The surface this antibody Fv covers on the multifunctional methyltransferase subunit Trm112 from Verticillium is a largely hydrophobic patch, formed by helices and nearby loops, with polar and charged side chains around it. Everything said here about binding, structures and outcomes alike, comes from computational prediction and has not been measured.

Target sequence: MKILSLNFLTCAVKACKSSTASYPLHPKDAELVQDEIELNEQMLLNVLPRLDWTALRTNATELGFPELPAEAPTAEALQSDEKTLKDLHHLLMETQILEGKLVCGNCGHEYAIREGIANFLLPSHLV

Starting Fv: VH: EVQLVQSGAEVKKPGSSVKVSCKASGGNILLYLNSWVRQAPGQGLEWMGGIIPLFDYTNYAQKFQGRVTITADESTSTAYMELSSLRSEDTAVYYCARLNVLIDSEWSWGQGTLVTVSS VL: NFMLTQPHSVSESPGKTVTISCTRSSGSITSGPLYWYQQRPGSAPTTVIYRFNKRPSGVPDRFSGSIDSSSNSASLTISGLKTEDEADYYCQSLDTRIVYLVFGGGTKLTVL

This is the structural model for those sequences.
């Protein structure tokens, strides 16, 4: 599961949909893999305004990355600074959680990740 | 659990174009592979193309390259498929199908849209 | 690039077990996720198996999927056959790198 994907996931438990603590989900016992992926500047530019940067900073710190800047990079920074573009690409696209769990900060439910795939199946009474 | 509702059946003349819509009752279209599949009478399922709006990525089957255009409207959660230069062989039921690209999930299918091309 | 080959038809009696094969012509059957669909006459397809062997909610556990790497194939197995299982069945592979779908030719299941 790419780190990009984590930024768009929230707890699937019905009771958690009204809680701010249900997002972001928090990785636990995470095994990371890093794969080289062809950089696509336009794809990152398209995604940039859709990111929750605060949530990304939280998850990056939890996963052992150096502290991200308090502010998201601007579109200009991505277009003019090769290092910023490459660093964002490496984090979002080239870093994956292979094994581990995603934990809801509100209800504590654990979503298993196996072979890079997060399992969001719930018992019917929690949906 | 997203329901996909497609636009109604159409009757078209050869050489014209058709645009079929596929609206989701919920979920964020951004996070889906929105795919189009057709089925001619008595035939199997044939993939036409798909779009992932999150990546602004579109791909088409070689057979339809140059005749098909697939788009998405995030504000209405609606995907579109437009097929131009229609022929009698394009008479088929056209399905939209949607896969969440972020989680382990199943494909959701629309109800199908009959497009009849006749002179 | 590759084809998925299914038998054109299969038949079996109620209560028995049937297996429908899906053979990939080139590259590994496991190179991308594989799905199985049921289609009844006049209806849209519905997913009965996703990612080789997983069942959607509401699909009976008598439906199962498997892989045979030696024959480069996937299989849909339906045990305890019911007359309501009479339908067309399609396998489909997804290439996740370039977003490309390949369908098998379909298999007509008759329950006699």
């Amino acid at each position: 599961m790419k780190i990009l994907s984590l930024n768009f996931l929230t707890c699937a438990v019905k009771a958690c949909k009204s809680s701010t603590a249900s997002y972001p989900l928090h990785p636990k016992d995470a095994e990371l893999v890093q794969d080289e992926i062809e950089l696509n500047e336009q794809m990152l530019l398209n995604v940039l305004p859709r990111l929750d940067w605060t949530a990304l900073r939280t998850n990056a710190t939890e996963l052992g990355f150096p502290e991200l800047p308090a502010e998201a990079p601007t579109a200009e920074a991505l277009q003019s600074d090769e290092k910023t573009l490459k660093d964002l690409h490496h984090l979002l696209m080239e870093t994956q959680i292979l094994e581990g769990k995603l934990v809801c900060g509100n209800c504590g439910h654990e979503y298993a990740i196996r072979e890079g795939i997060a399992n969001f199946l719930l018992p019917s009474h929690l949906v | 659990e997203v329901q996909l509702v497609q636009s109604g059946a159409e009757v078209k003349k050869p050489g014209s174009s058709v645009k079929v819509s596929c609206k989701a009752s919920g979920g964020n279209i951004l996070l889906y592979l929105n795919s189009w599949v057709r089925q001619a009478p008595g035939q199997g399922l044939e993939w036409m193309g798909g779009i992932i709006p999150l990546f602004d990525y579109t791909n088409y089957a070689q057979k339809f390259q140059g005749r098909v255009t697939i788009t998405a409207d995030e504000s209405t959660s609606t995907a579109y498929m437009e097929l131009s230069s229609l022929r009698s062989e394009d008479t088929a039921v056209y399905y939209c199908a949607r896969l969440n690209v972020l989680i382990d999930s199943e494909w959701s299918w629309g109800q199908g849209t009959l497009v009849t091309v006749s002179s | 690039n590759f084809m998925l080959t299914q038998p054109h038809s299969v038949s079996e009696s109620p209560g028995k077990t049937v297996t429908i094969s899906c053979t990939r012509s080139s590259g590994s059957i496991t190179s991308g996720p594989l799905y199985w669909y049921q289609q009844r006459p006049g209806s849209a397809p519905t997913t009965v198996i996703y990612r080789f062997n997983k069942r959607p909610s509401g699909v009976p556990d008598r439906f199962s999927g498997s892989i045979d790497s030696s024959s480069n194939s996937a299989s849909l197995t339906i045990s305890g056959l019911k007359t309501e299982d009479e339908a067309d069945y399609y396998c489909q592979s997804l290439d996740t790198r370039i977003v490309y779908l390949v369908f098998g030719g379909g298999t007509k299941l008759t329950v006699l």

Binder residues carry H: for the heavy chain or L: for the light chain, and residues without a prefix belong to the target. Numbering runs sequentially along each chain, with no antibody scheme.

In the starting model, H:L31 in CDR-H1 rests against F8. In CDR-H2, H:L54 lies on F8 and V47, while H:F55 covers L4, M43 and M93. CDR-H3 places H:L102 against S5 and F8, and H:D104 against I117. R50 meets H:L30 and forms a salt bridge with the framework residue H:E74. Each step is built on the parent sequence, meaning the best design so far, and is compared with it.

Step 1, H:N34T/L:I98R, ranks worse. Neither the CDR-H1 asparagine nor the CDR-L3 isoleucine has a steady contact with the target, yet the variant cannot be placed on it with confidence. The contacts do not explain the loss, and the parent sequence stays.

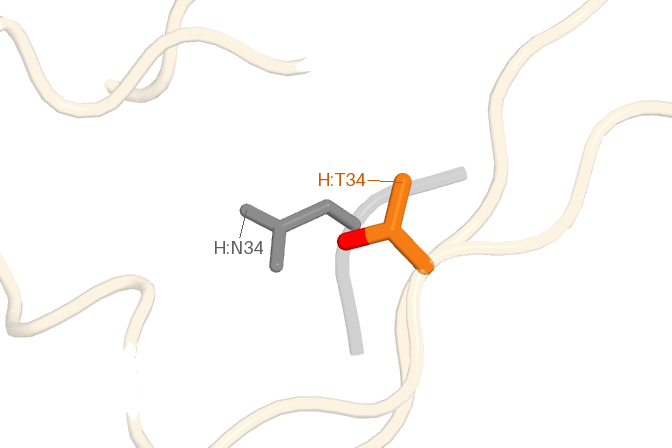
H:N34T, with the old side chain in gray and the new one in orange; target residues, blue in close-ups, are too distant to be drawn here. Dashes in these pictures mark polar contacts in a single prediction; the discussion ignores those that don't recur across predictions.

In step 2, H:F55L/L:R51Y also ranks worse. H:F55 sits on L4, M43 and M93, whereas L:R51 in CDR-L2 only grazes I117, and the variant has no reliable binding mode. Leucine keeps the hydrophobic character but may cover that surface less well than a broad ring, although the light-chain replacement could share the blame.

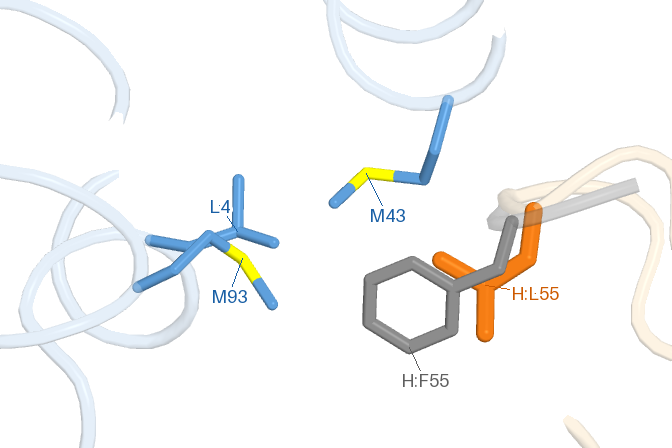
H:F55L with target residues L4, M43 and M93.

Step 3 tries H:I103L/H:D104E/L:L34V and ranks about the same, so it is not kept. In CDR-H3, H:I103 only brushes L9 and F120, while the leucine settles against L9. The glutamate loses the contact that H:D104 has with I117, and CDR-L1 position L:34 has no steady contact either way. Elsewhere, H:F55 picks up V47. The gains and the loss may roughly cancel.

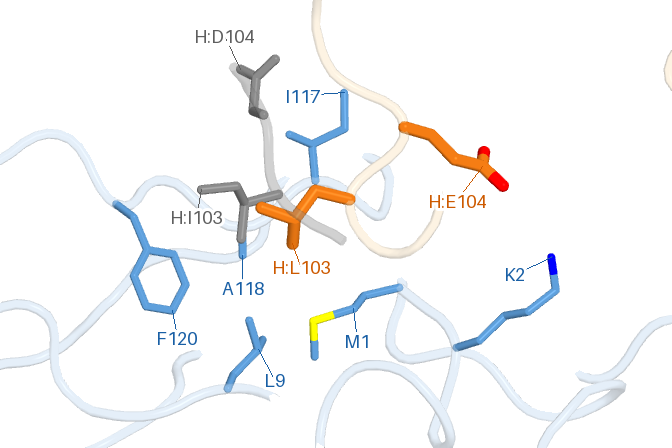
H:I103L/H:D104E with target residues including L9, I117 and F120.

H:D56Q/L:Y50M, step 4, leaves the ranking essentially unchanged. The longer glutamine in CDR-H2 lies against N46, which the aspartate hardly reaches, and H:F55 again gains V47. In the light framework, methionine gives up the tyrosine's faint contact with L121. These small rearrangements are not carried forward.

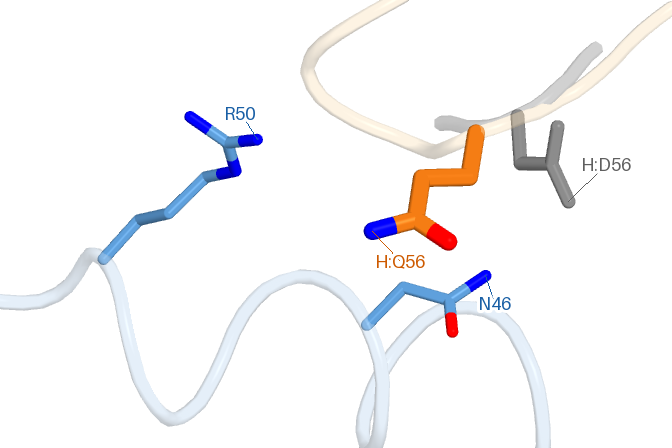
H:D56Q beside target residues N46 and R50.

With H:L30H/H:I103Y/L:Y50V in step 5, the design ranks worse. The replacements disturb the leucine on R50 and the marginal contacts of H:I103 with L9 and F120 and of L:Y50 with L121. No dependable pose emerges. Tyrosine may be too bulky beside L9, but this step cannot separate that from the other changes.

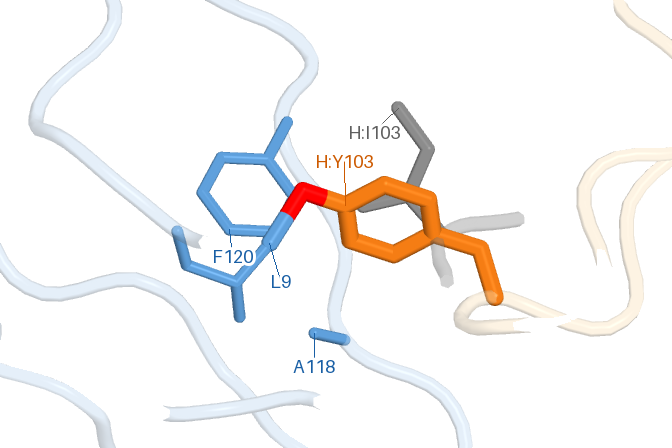
H:I103Y with target residues L9, A118 and F120.

Step 6, H:L30W/H:L31M/H:D104I, ranks worse than the parent sequence. All three original residues touch the target, at R50, F8 and I117 respectively, and the variant's placement is uncertain. A much larger ring, a more flexible chain and the removal of a charge arrive together, so any of them could be responsible.

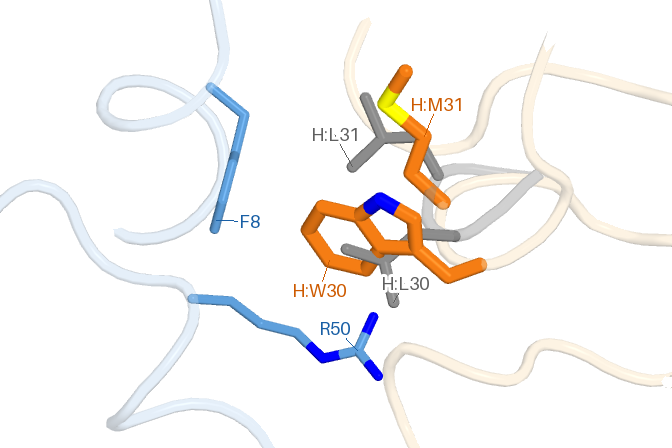
H:L30W/H:L31M with target residues F8 and R50.

The pair H:L54E/L:Y50F in step 7 ranks worse too. H:L54 lies on F8 and V47, and putting a carboxylate against those nonpolar side chains would be expected to carry a desolvation cost. That seems a likelier cause than removing a hydroxyl from the peripheral L:Y50, but there is no trustworthy model of the new contacts to check.

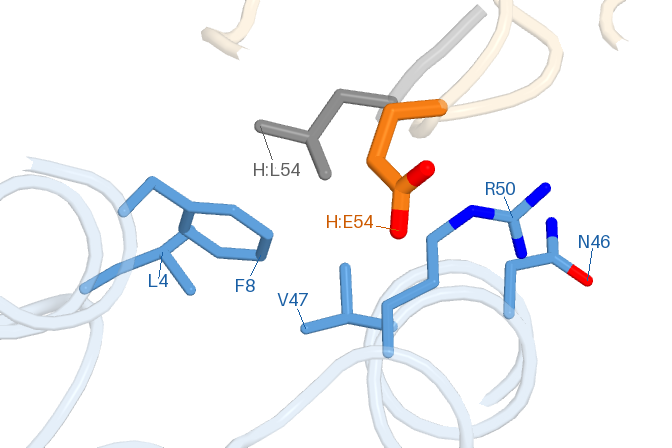
H:L54E laid onto the parent's pose, with target residues L4, F8, N46, V47 and R50.

Step 8 combines H:I103L/H:D104E/L:V99I, ranks better, and becomes the parent sequence. As in step 3, H:L103 settles on L9, H:E104 lets go of I117, and H:F55 gains V47. Leucine branches farther from the backbone than isoleucine, which may help it meet L9. However, the two steps differ only in their light-chain replacements, and CDR-L3 position L:99 has no steady target contact before or after. The contacts do not show why this combination comes out ahead.

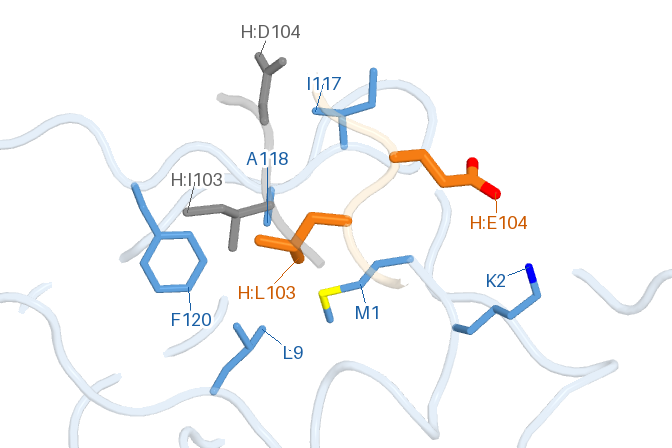
H:I103L/H:D104E amid target residues M1, K2, L9, I117, A118 and F120.

H:F55I/H:L103Y, in step 9, ranks far worse. In the new parent sequence, H:F55 spans L4, M43 and V47 and has a backbone hydrogen bond to N46, while H:L103 rests on L9. The variant finds no convincing pose. Plausibly isoleucine underfills the first site or tyrosine crowds the second, and both readings fit steps 2 and 5.

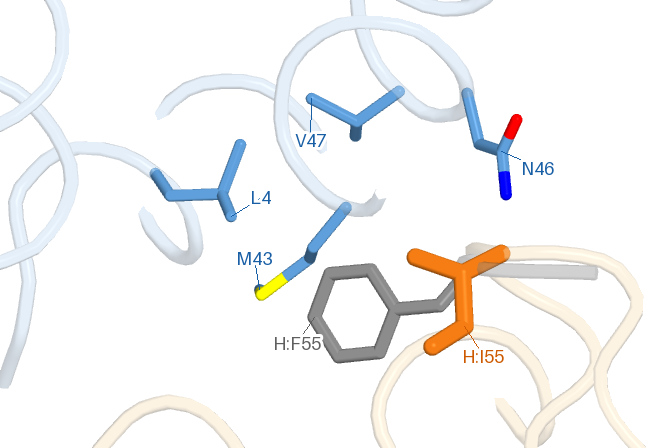
H:F55I with target residues L4, M43, N46 and V47.

Step 10, H:L30R/H:L33H/L:R97K, ranks level with the parent sequence and is set aside. H:R30 still lies against R50, but now brings like charges together. H:H33, like the leucine before it, has no steady contact. In CDR-L3, L:K97 gains packing and a salt bridge with E38, and H:P53 adds a backbone hydrogen bond to R50. The new polar contacts may offset the repulsion.

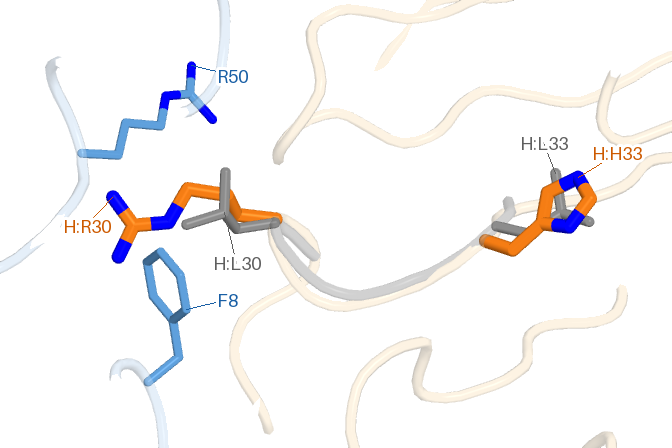
H:L30R/H:L33H with target residues F8 and R50.

In step 11, H:F55N/H:D56L ranks far worse. This reverses the polarity of two neighbours: the ring on L4, M43 and V47 becomes a small amide, and the aspartate that now lies against N46 becomes hydrophobic. Both new side chains look mismatched to what they would face, and the complex is no longer predicted with confidence.

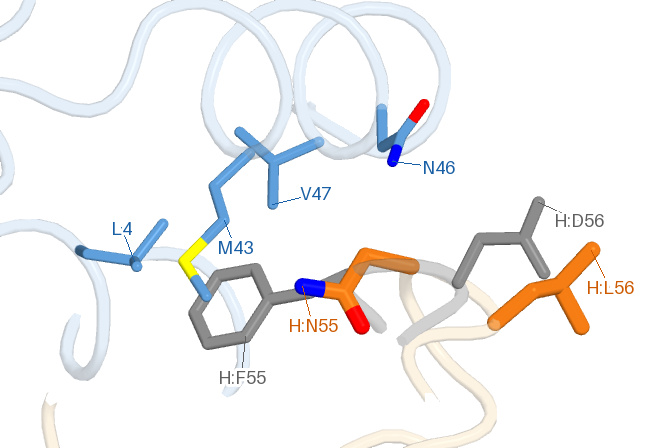
H:F55N/H:D56L laid onto the parent's pose, with target residues L4, M43, N46 and V47.

H:L99Y/L:I98R makes no real difference to the ranking in step 12 and is not kept. CDR-H3 position H:99 has no steady contact with either side chain, while L:R98 forms a salt bridge with E38 that isoleucine cannot. Such a bridge may add little because water competes for both charges. The arginine's tolerance here points toward H:N34T as the trouble in step 1, though the backgrounds differ.

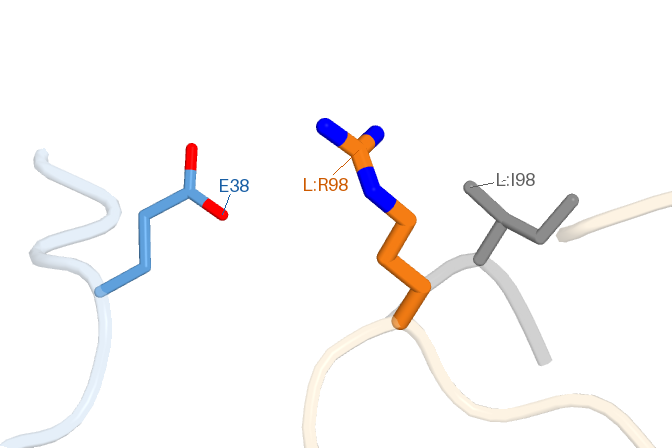
L:I98R with target residue E38.

Step 13, H:L99Y/L:T96S, again ranks about the same. Neither the CDR-H3 position nor the CDR-L3 position engages the target steadily, before or after, which fits the flat result. The parent sequence remains that of step 8.

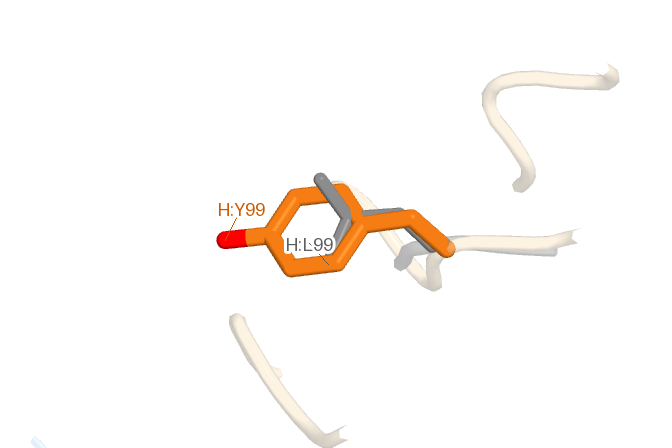
H:L99Y, with no target residue near enough to be drawn.

For step 14, H:F55N/H:L103Y/L:K54Q ranks far worse. It takes the ring away from L4, M43 and V47, enlarges the side chain on L9, and neutralizes a CDR-L2 lysine that pairs with E115 and leans on I117. The variant has no reliable pose. Both heavy-chain replacements appear in earlier losing combinations, so the drop says little about the lysine itself.

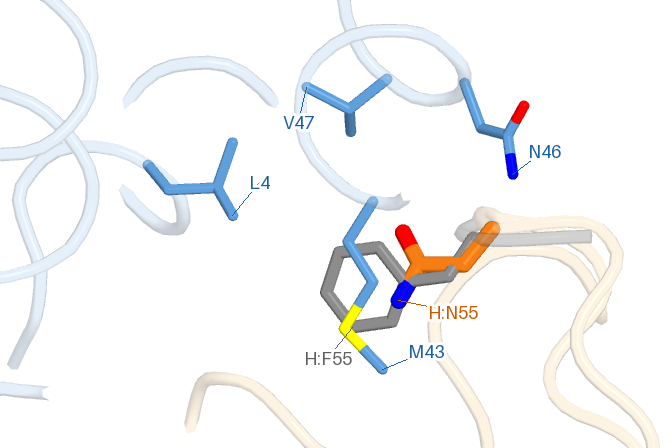
H:F55N laid onto the parent's pose, with target residues L4, M43, N46 and V47.

Step 15 alters CDR-H2 with H:L54N/H:D56N/H:Y57W, and the result ranks far worse. In the parent sequence, H:L54 touches F8, V47 and R50, H:D56 meets N46, and H:Y57 lies on M43; the new contacts cannot be modelled confidently. As in step 7, a polar side chain at H:54 is a reasonable suspect, though the larger tryptophan may also fit poorly.

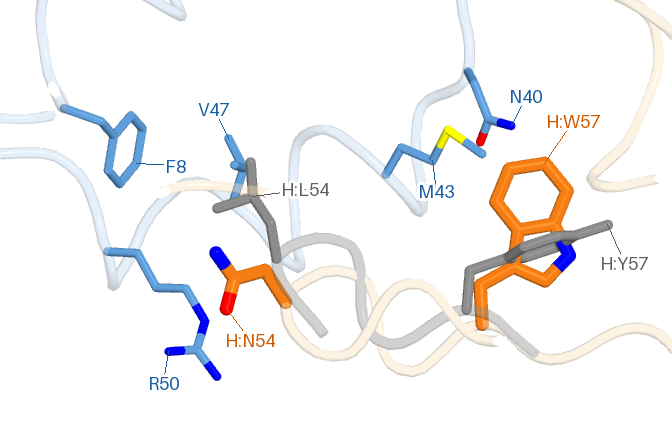
H:L54N/H:Y57W laid onto the parent's pose, with target residues F8, N40, M43, V47 and R50.

H:L31Y/H:V101I, step 16, ranks far better and becomes the parent sequence. H:Y31 keeps the leucine's contact with F8, now as one aromatic ring against another. H:I101 just reaches S5, where valine has no steady contact, and the adjacent H:L102 extends onto L9. Fuller packing around F8 and L9 is a plausible explanation, but neither replacement is tested alone, so the credit belongs to the pair.

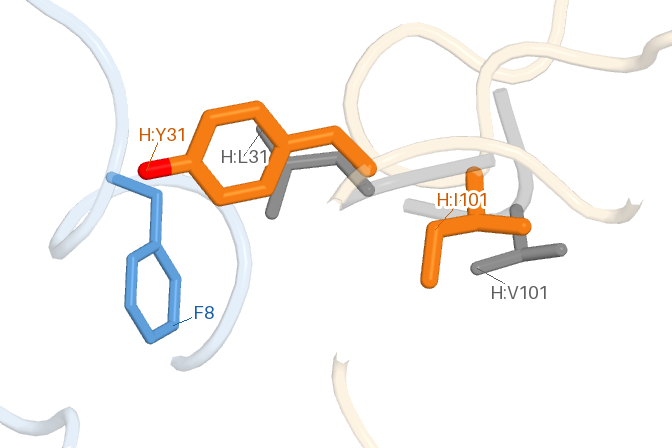
H:L31Y/H:V101I with target residue F8.

In step 17, L:K54N/L:I98R ranks about even with the parent sequence and is not adopted. Asparagine loses the salt bridge to E115 and keeps only a glancing contact with I117, while L:R98 this time finds no steady partner. This suggests that the E115 bridge contributes little to predicted binding.

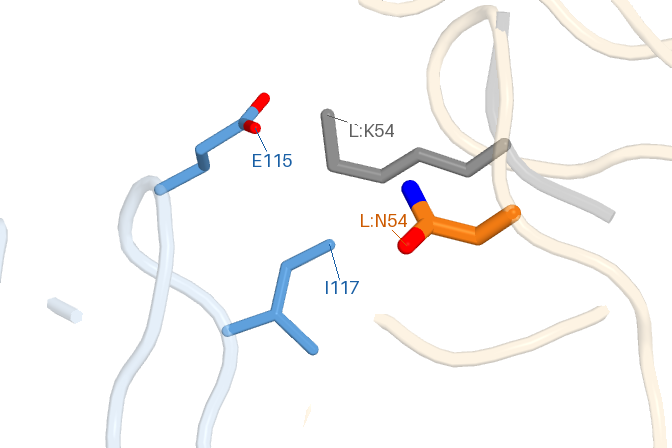
L:K54N with target residues E115 and I117.

The best design overall is the one from step 16, carrying H:L31Y/H:V101I/H:I103L/H:D104E/L:V99I. It ranks far better than the start, and its interface is predicted with confidence.

Final Fv: VH: EVQLVQSGAEVKKPGSSVKVSCKASGGNILYYLNSWVRQAPGQGLEWMGGIIPLFDYTNYAQKFQGRVTITADESTSTAYMELSSLRSEDTAVYYCARLNILLESEWSWGQGTLVTVSS VL: NFMLTQPHSVSESPGKTVTISCTRSSGSITSGPLYWYQQRPGSAPTTVIYRFNKRPSGVPDRFSGSIDSSSNSASLTISGLKTEDEADYYCQSLDTRIIYLVFGGGTKLTVL

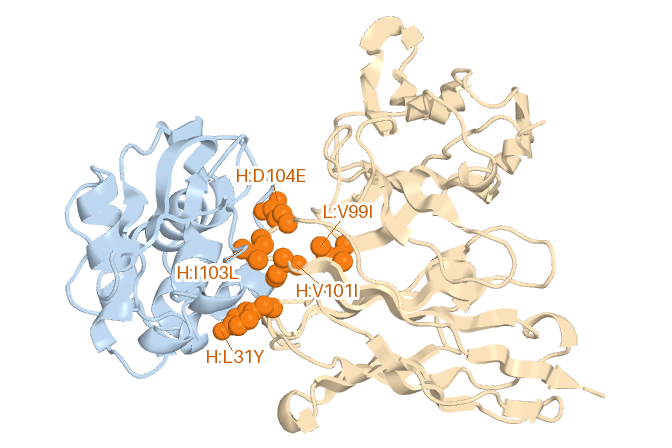
The whole final complex, with the target in pale blue, the binder in pale orange and the side chains that differ from the start as orange spheres.

For this target, the predictions favor hydrophobic and aromatic coverage by the heavy chain. In CDR-H2, that means leucine at H:54 on F8 and V47, and phenylalanine at H:55 across L4, M43 and V47, flanked by H:D56 on N46 and H:Y57 on M43. They favor tyrosine at H:31 against F8 together with isoleucine at H:101, and leucines at H:102 and H:103 that between them cover S5, F8, L9 and F120. In the best design, R50 is met by H:L30 and the acidic H:E74, while L:R51 and L:K54 lie against I117.

Light-chain salt bridges appear to matter less, since variants that gain one to E38 or lose the one to E115 rank about the same. What the predictions disfavor is a polar or charged residue at H:54, a smaller nonaromatic residue at H:55, and tyrosine at H:103. Each of these is tested only alongside other replacements, but every variant that carries one ranks worse.